The surface this binder covers on eukaryotic ribulose-phosphate 3-epimerase is made largely of loops, with exposed backbone and acidic side chains surrounding a small aromatic patch. The starting design, a 71-residue minibinder, laid its second helix across that patch, while its first and third helices reached neighboring parts of the target.

Target sequence: MSSATAAKRKHDDASSSSSPSAIISPSLLSCDLSALARDASEMIDLGADWLHMDIMDGHFVPNISFGPPVIASLRKANKEAYLDCHLMVSDPMKWVGPMSKAGASLFTFHIESDMPADGGVDALIASIRESGMNVGVSIKPKTPVSDIAPLLDKVDLVLIMTVEPGFSGQKFMGDCMPKVKEVRDLAPGMDVQVDGGLSPATVDAATEAGANVIVAASAIFGSDDRGGVIQKLRESAERHFPGKAKQ

Starting binder: RRRRRRRRRRRLMARLRRFIRENADDDDDDLPFTPLQLNRLAYAYRRGNTRQVRQLMRIHRRQNRERAAAQ

A script chose the swaps, applying each set to the best design so far, called the reference. All structures and binding outcomes here were predicted by computer, and none was measured.

The first design carried Y43W, in helix 2. The tyrosine lay against target W50, Y82 and N134 and hydrogen-bonded to D191 and the backbone of D156. Given Y43W, the variant was expected to fall short of the reference in binding the target. Tryptophan kept target W50 and Y82 but leaned toward I23 and D49, giving up the hydrogen bonds. The site probably suits a ring that can also reach its polar edge, as tyrosine does with its hydroxyl.

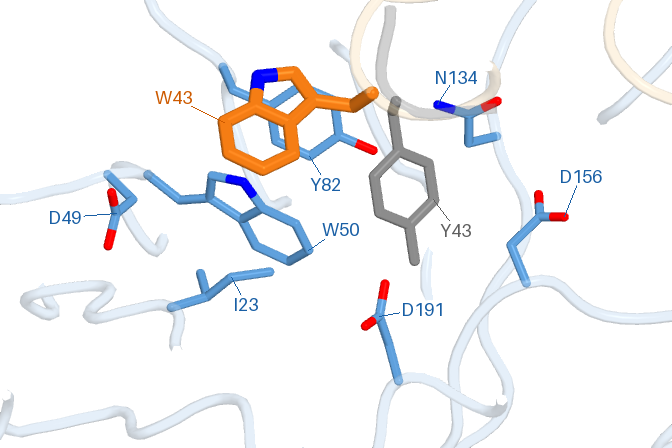
Y43W, with the old side chain in gray, the new one in orange, and target residues including W50, Y82, D156 and D191 in blue. Only one of the repeated predictions is pictured each time, with dashes for its possible hydrogen bonds; some don't hold up in repeat predictions, and the text doesn't count them.

A44P replaced the neighboring alanine, which had no lasting contact with the target. Carrying A44P, the binder was predicted to form a stronger interaction than the reference did, and this design became the new reference. Proline only grazed target N134, while binder N39 and H60 lost their packing against target Y82 and G132, respectively. The contacts do not explain the gain.

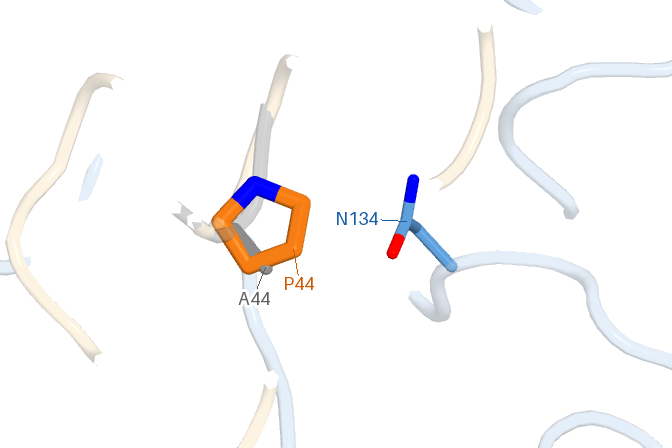
A44P beside target N134.

R40K changed a helix 2 arginine that hydrogen-bonded to the backbone of target S100 and A104, rested on M133, and bonded to N134 through its own backbone. According to the prediction, R40K made the binder far worse at holding the target. Lysine settled against target S105 and G132 instead, bonding to the latter's backbone. Since the charge was unchanged, the likely loss was arginine's broad guanidinium group, which can bridge backbone carbonyls.

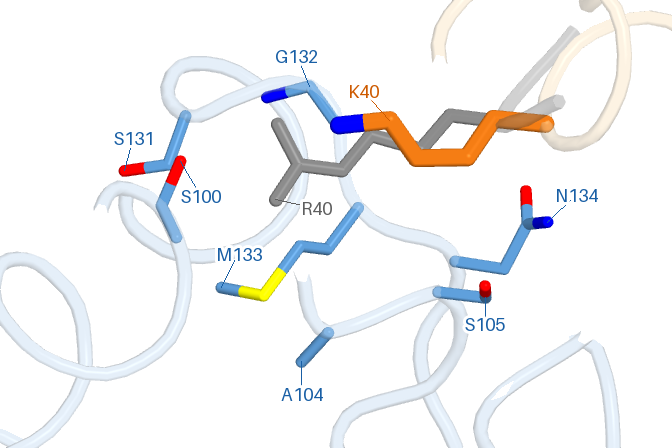
R40K among target S100, A104, S105, G132, M133 and N134.

In helix 3, R62Y replaced an arginine that held target E130 by a salt bridge and a hydrogen bond to its backbone. This swap was computed to disfavor binding. Tyrosine found no stable partner, and binder Y43 lost its bond to the backbone of target D156. A neutral ring was presumably a poor substitute for a positive charge beside a glutamate.

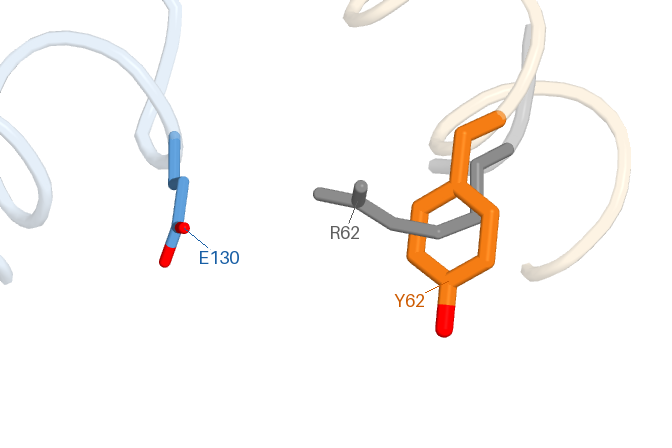
R62Y beside target E130.

The next design combined L36I+Y43H+I59A+R62E. In the reference, binder L36 touched target G103, binder Y43 occupied the aromatic patch, and binder I59 and R62 met target E130. The mutant was expected to bind far less avidly than the reference, and it could not be placed reliably on the target. Shrinking the central ring and setting a negative charge near target E130 are plausible causes, though no swap can be singled out.

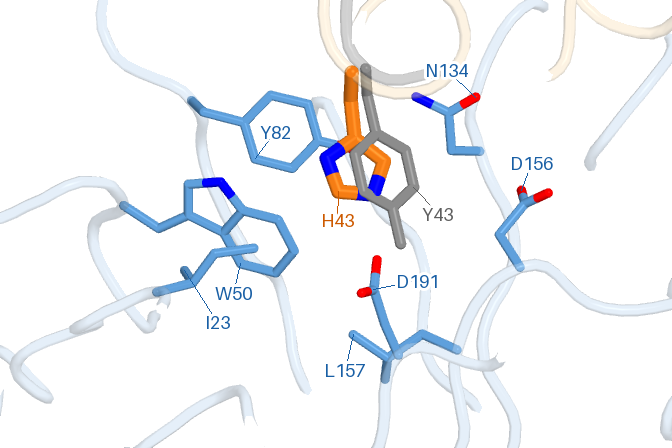
Y43H laid onto the earlier design's pose, near target W50, Y82, D156 and D191.

R47E reversed the charge of a helix 2 arginine that paired with target D191 and bonded to the backbone of D156. Given R47E, the variant was expected to roughly equal the reference in binding, and the swap was not kept. The binder shifted, and the glutamate hydrogen-bonded to target S21. Binder N39 also reached target R75, and binder Y43 reached target I23, so new contacts may have offset the lost salt bridge.

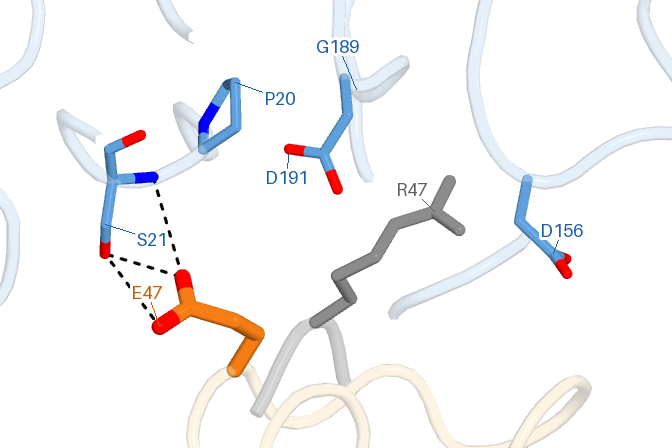
R47E with target P20, S21, D156, G189 and D191.

R2K+R5P+R40F+R47I replaced four arginines. In helix 1, R2 brushed target D45 and R5 lay against target G47; in helix 2, R40 held the backbone of target S100 and A104, and R47 paired with target D191. Carrying these swaps, the binder was predicted to interact far more weakly than the reference, and no trustworthy pose emerged. Phenylalanine cannot supply the side-chain hydrogen bonds of R40, and proline may have disturbed helix 1, but their effects cannot be separated from the rest.

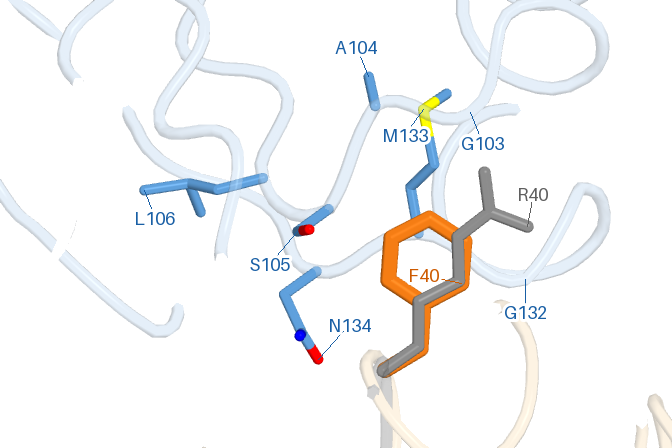
R40F laid onto the earlier design's pose, near target A104, S105, G132 and M133.

Then came R2S+R4E+Q52R+R67E. Binder R2 lightly touched target D45, Q52 in helix 3 hydrogen-bonded to target N134 and D156, and binder R4 and R67 had no regular partners. According to the prediction, the combination made the binder better at holding the target, and it became the reference, with A44P retained. Binder S2 bonded to the backbone of target D45, and binder R52 lay against target R129 despite their like charges. The new glutamates stayed out of contact, while binder R47 gained a grip on the target loop from S18 to P20. That grip may have helped, but the credit belongs to the set.

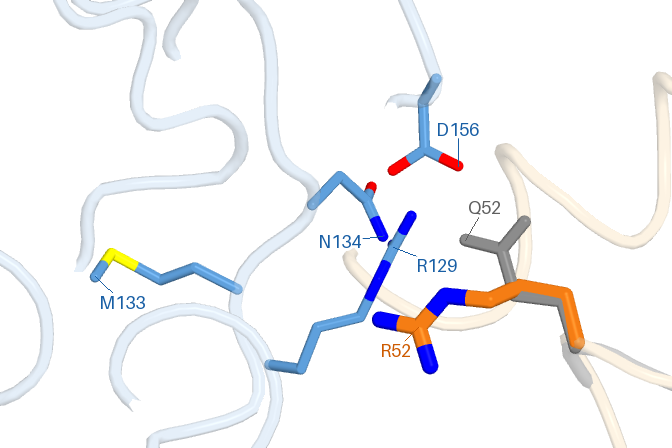
Q52R with target R129, M133, N134 and D156.

N39T altered a helix 2 asparagine that hydrogen-bonded to target S105 and the backbone of E80 and A81. This swap within the binding region had an essentially neutral influence on predicted binding, so the reference stood. Threonine kept the bond to target S105 and rested against E80. The backbone bonds were apparently dispensable with another small polar residue in place.

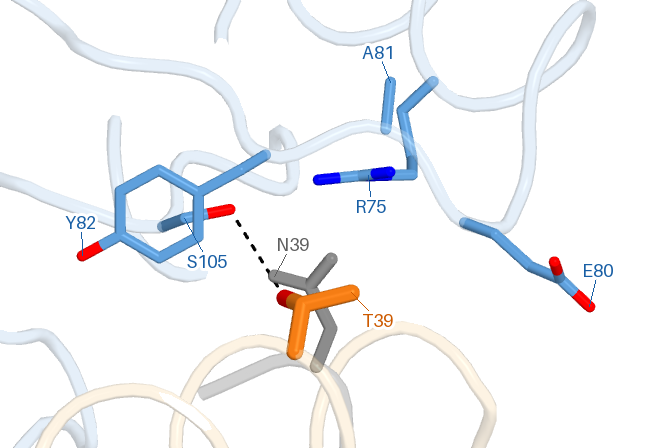
N39T among target R75, E80, A81, Y82 and S105.

Another design carried R5D+R47F+G48I+Q63H. By now binder R5 formed salt bridges with target D49 and E238, and binder R47 linked the target's S18 loop to D191. Binder G48 grazed target S18, and binder Q63 bonded to the backbone of target S131. The mutant was expected to bind much less avidly than the reference, and its position on the target was uncertain. An aspartate facing acidic residues and bulky groups crowding the loop could both have contributed.

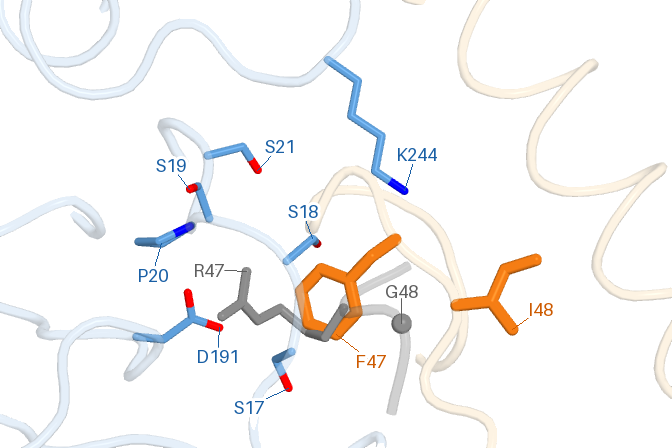
R47F+G48I laid onto the earlier design's pose, near target S18, S19, P20 and D191.

L56M exchanged a helix 3 leucine that sat against target G132. Given L56M, the variant was expected to bind about as well as the reference, which stayed in place. Methionine only skimmed target G132 and N134, suggesting that this shallow contact did not depend on leucine's exact shape.

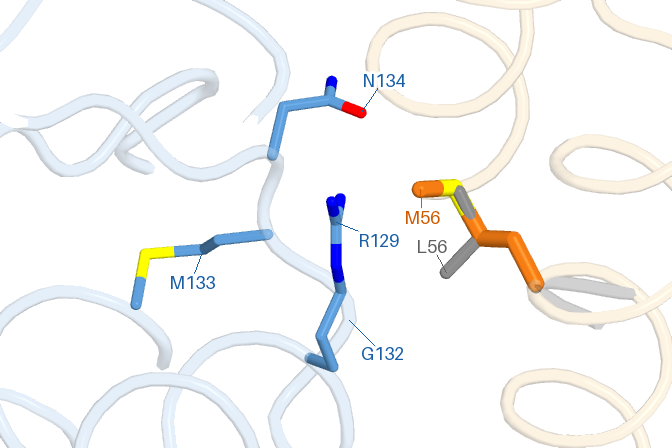
L56M near target R129, G132, M133 and N134.

D30N removed a negative charge from the loop between binder helices 1 and 2, where the aspartate had no consistent target contact. Carrying D30N, the binder formed a modelled interaction that about matched the reference's, and the swap was dropped. Asparagine found no partner either, which probably explains the indifference. Binder R51 lost its salt bridge to target D13 at no evident cost.

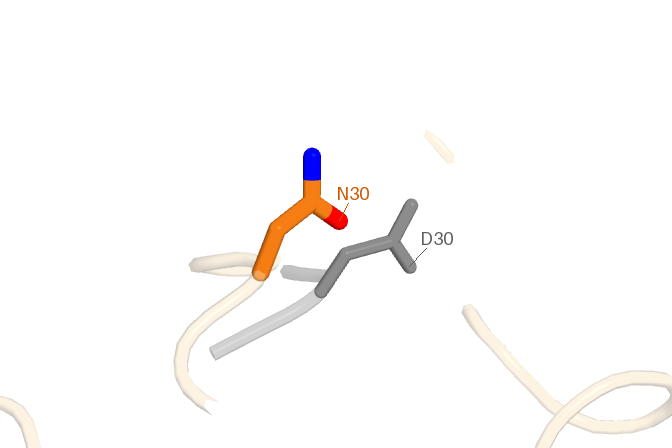
D30N, with no target residue close enough to be drawn.

N39A+N49Y+R52D+I59Q spanned helices 2 and 3. Binder N39 bonded to target E80, A81 and S105, and binder N49 brushed target S15 and S17, while binder R52 and I59 rested on target R129 and E130, respectively. According to the prediction, these swaps made the binder far worse at holding the target. There was no dependable pose to inspect. Losing hydrogen bonds in one helix and nonpolar packing in the other may have been too much at once.

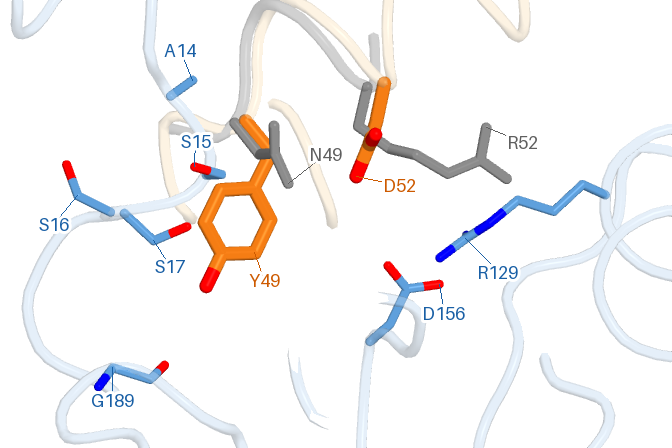
N49Y+R52D laid onto the earlier design's pose, near target S15, S17, R129 and D156.

A24P+N39S+P44Q+E66A changed that same hydrogen-bonding N39, the proline that grazed target N134, and two binder residues without steady contacts, A24 and E66. Together the swaps had a roughly neutral influence on computed binding, and none was carried forward. The pose moved: binder Q44 hydrogen-bonded to target N134 and D156, binder S39 kept only faint contacts, and positions 24 and 66 remained unengaged. Gains and losses may have cancelled.

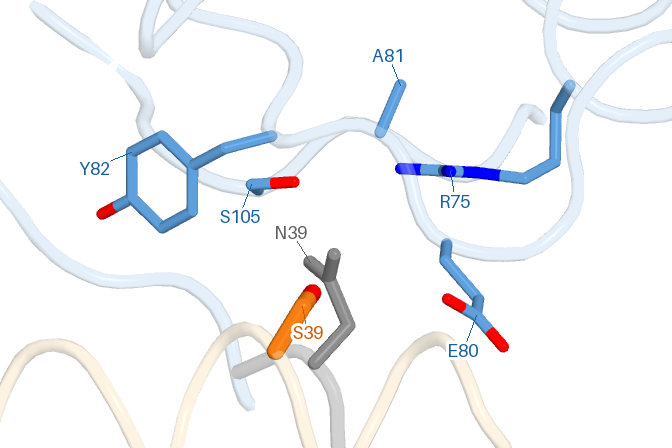
N39S among target R75, E80, A81, Y82 and S105.

N23H replaced a helix 1 asparagine that made no sustained contact with the target. The mutant was expected to bind much as the reference did, and it was not adopted. Histidine also stayed off the interface, the likely reason it mattered little, although binder R46 picked up a salt bridge with target D191.

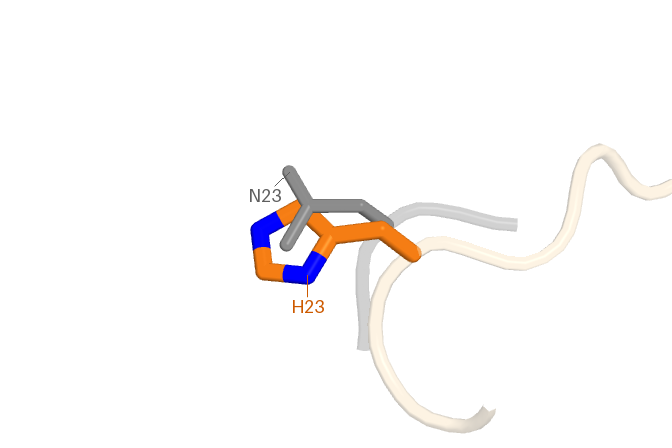
N23H, with no target residue near enough to be shown.

In S2K+Y43W+R47T+T50I, the old serine bonded to the backbone of target D45, the tyrosine filled the aromatic patch, and the arginine held the target's S18 loop and D191. Binder T50 had no stable partner. Given these swaps, the variant was expected to fall far short of the reference in binding. Binder K2 formed a salt bridge with target D45, and binder I50 stayed clear. Tryptophan again lacked tyrosine's hydrogen bonds, and binder T47 scarcely reached the loop. Y43W had been unfavorable alone, so it probably accounted for part of the loss.

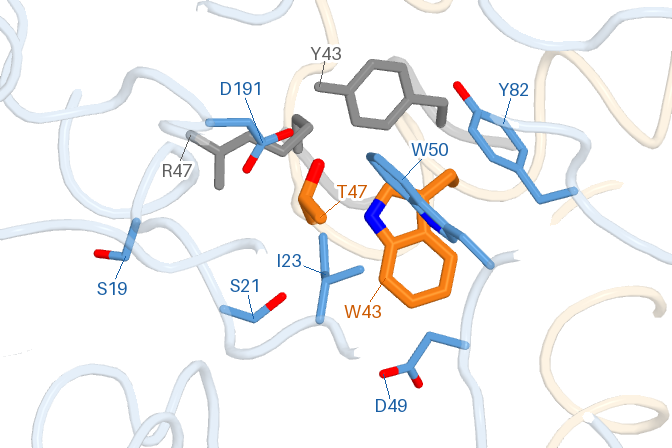
Y43W+R47T with target S19, S21, I23, D49, W50, Y82 and D191.

L36F enlarged the helix 2 leucine that rested on target G103. Carrying L36F, the binder was predicted to form a far weaker interaction than the reference. Phenylalanine kept target G103, reached R75 and made a backbone hydrogen bond with K79. Elsewhere, however, binder S2, R40 and R47 lost contacts with target D45, M133 and S18, respectively. Accommodating the ring may have compromised the fit along the rest of the interface.

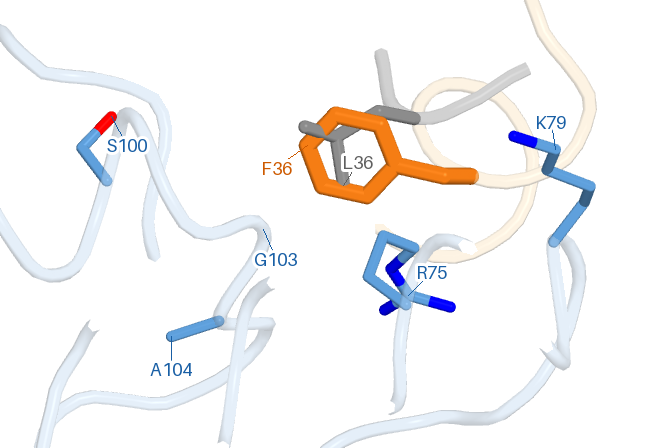
L36F among target R75, K79, S100, G103 and A104.

N39H put a ring in place of the asparagine that bonded to target S105 and the backbone of E80 and A81. The mutant was expected to bind far less avidly than the reference. Histidine kept those bonds and added packing against target Y82, so its own contacts do not explain the drop. Binder R40 lost its packing on target M133, and binder Y43 its packing on target D191, hinting that the larger side chain unsettled its neighbors.

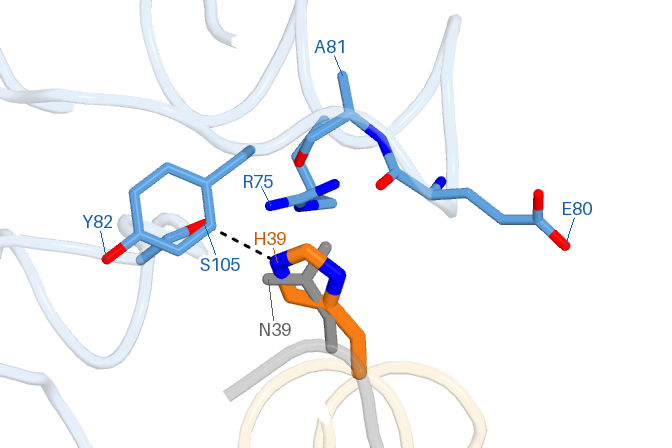
N39H among target R75, E80, A81, Y82 and S105.

The best design overall carried R2S+R4E+A44P+Q52R+R67E. It was predicted to bind far better than the start, with a confidently modelled interface.

Final binder: RSRERRRRRRRLMARLRRFIRENADDDDDDLPFTPLQLNRLAYPYRRGNTRRVRQLMRIHRRQNREEAAAQ

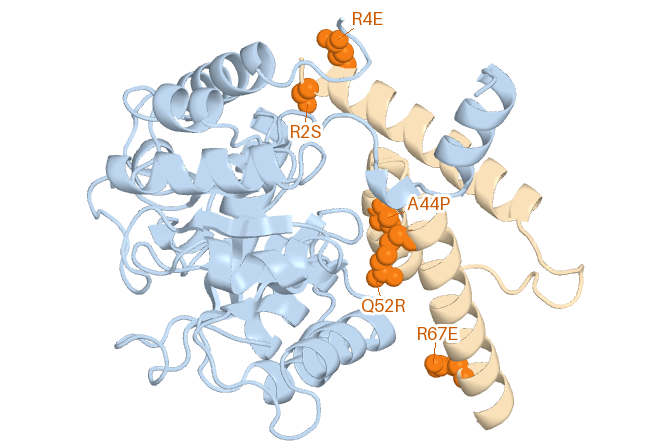
The whole final complex, with the target in pale blue, the binder in pale orange, and side chains that differ from the start as orange spheres.

Against this target, the predictions favor an interface carried by binder helix 2. They prefer arginine at 40, bonding to the backbone of target S100 and A104, and tyrosine at 43, joining aromatic packing on target W50 and Y82 to hydrogen bonds with D156 and D191. Beside these, binder position 36 suits leucine, and 39 a small polar residue such as asparagine or threonine. Arginine at 47 ties the target's S18 loop to D191, although glutamate was tolerated in an earlier, shifted pose. Proline at 44 improved on alanine for reasons the contacts leave open.

On the flanks, the predictions favor arginine over tyrosine at binder position 62, near target E130, accept leucine or methionine at 56, and support R2S+R4E+Q52R+R67E as a group. The swaps they argue against most clearly are lysine at 40 and extra bulk along helix 2: phenylalanine at 36, histidine at 39 and tryptophan at 43. Each of those rings found new contacts and still lowered predicted binding.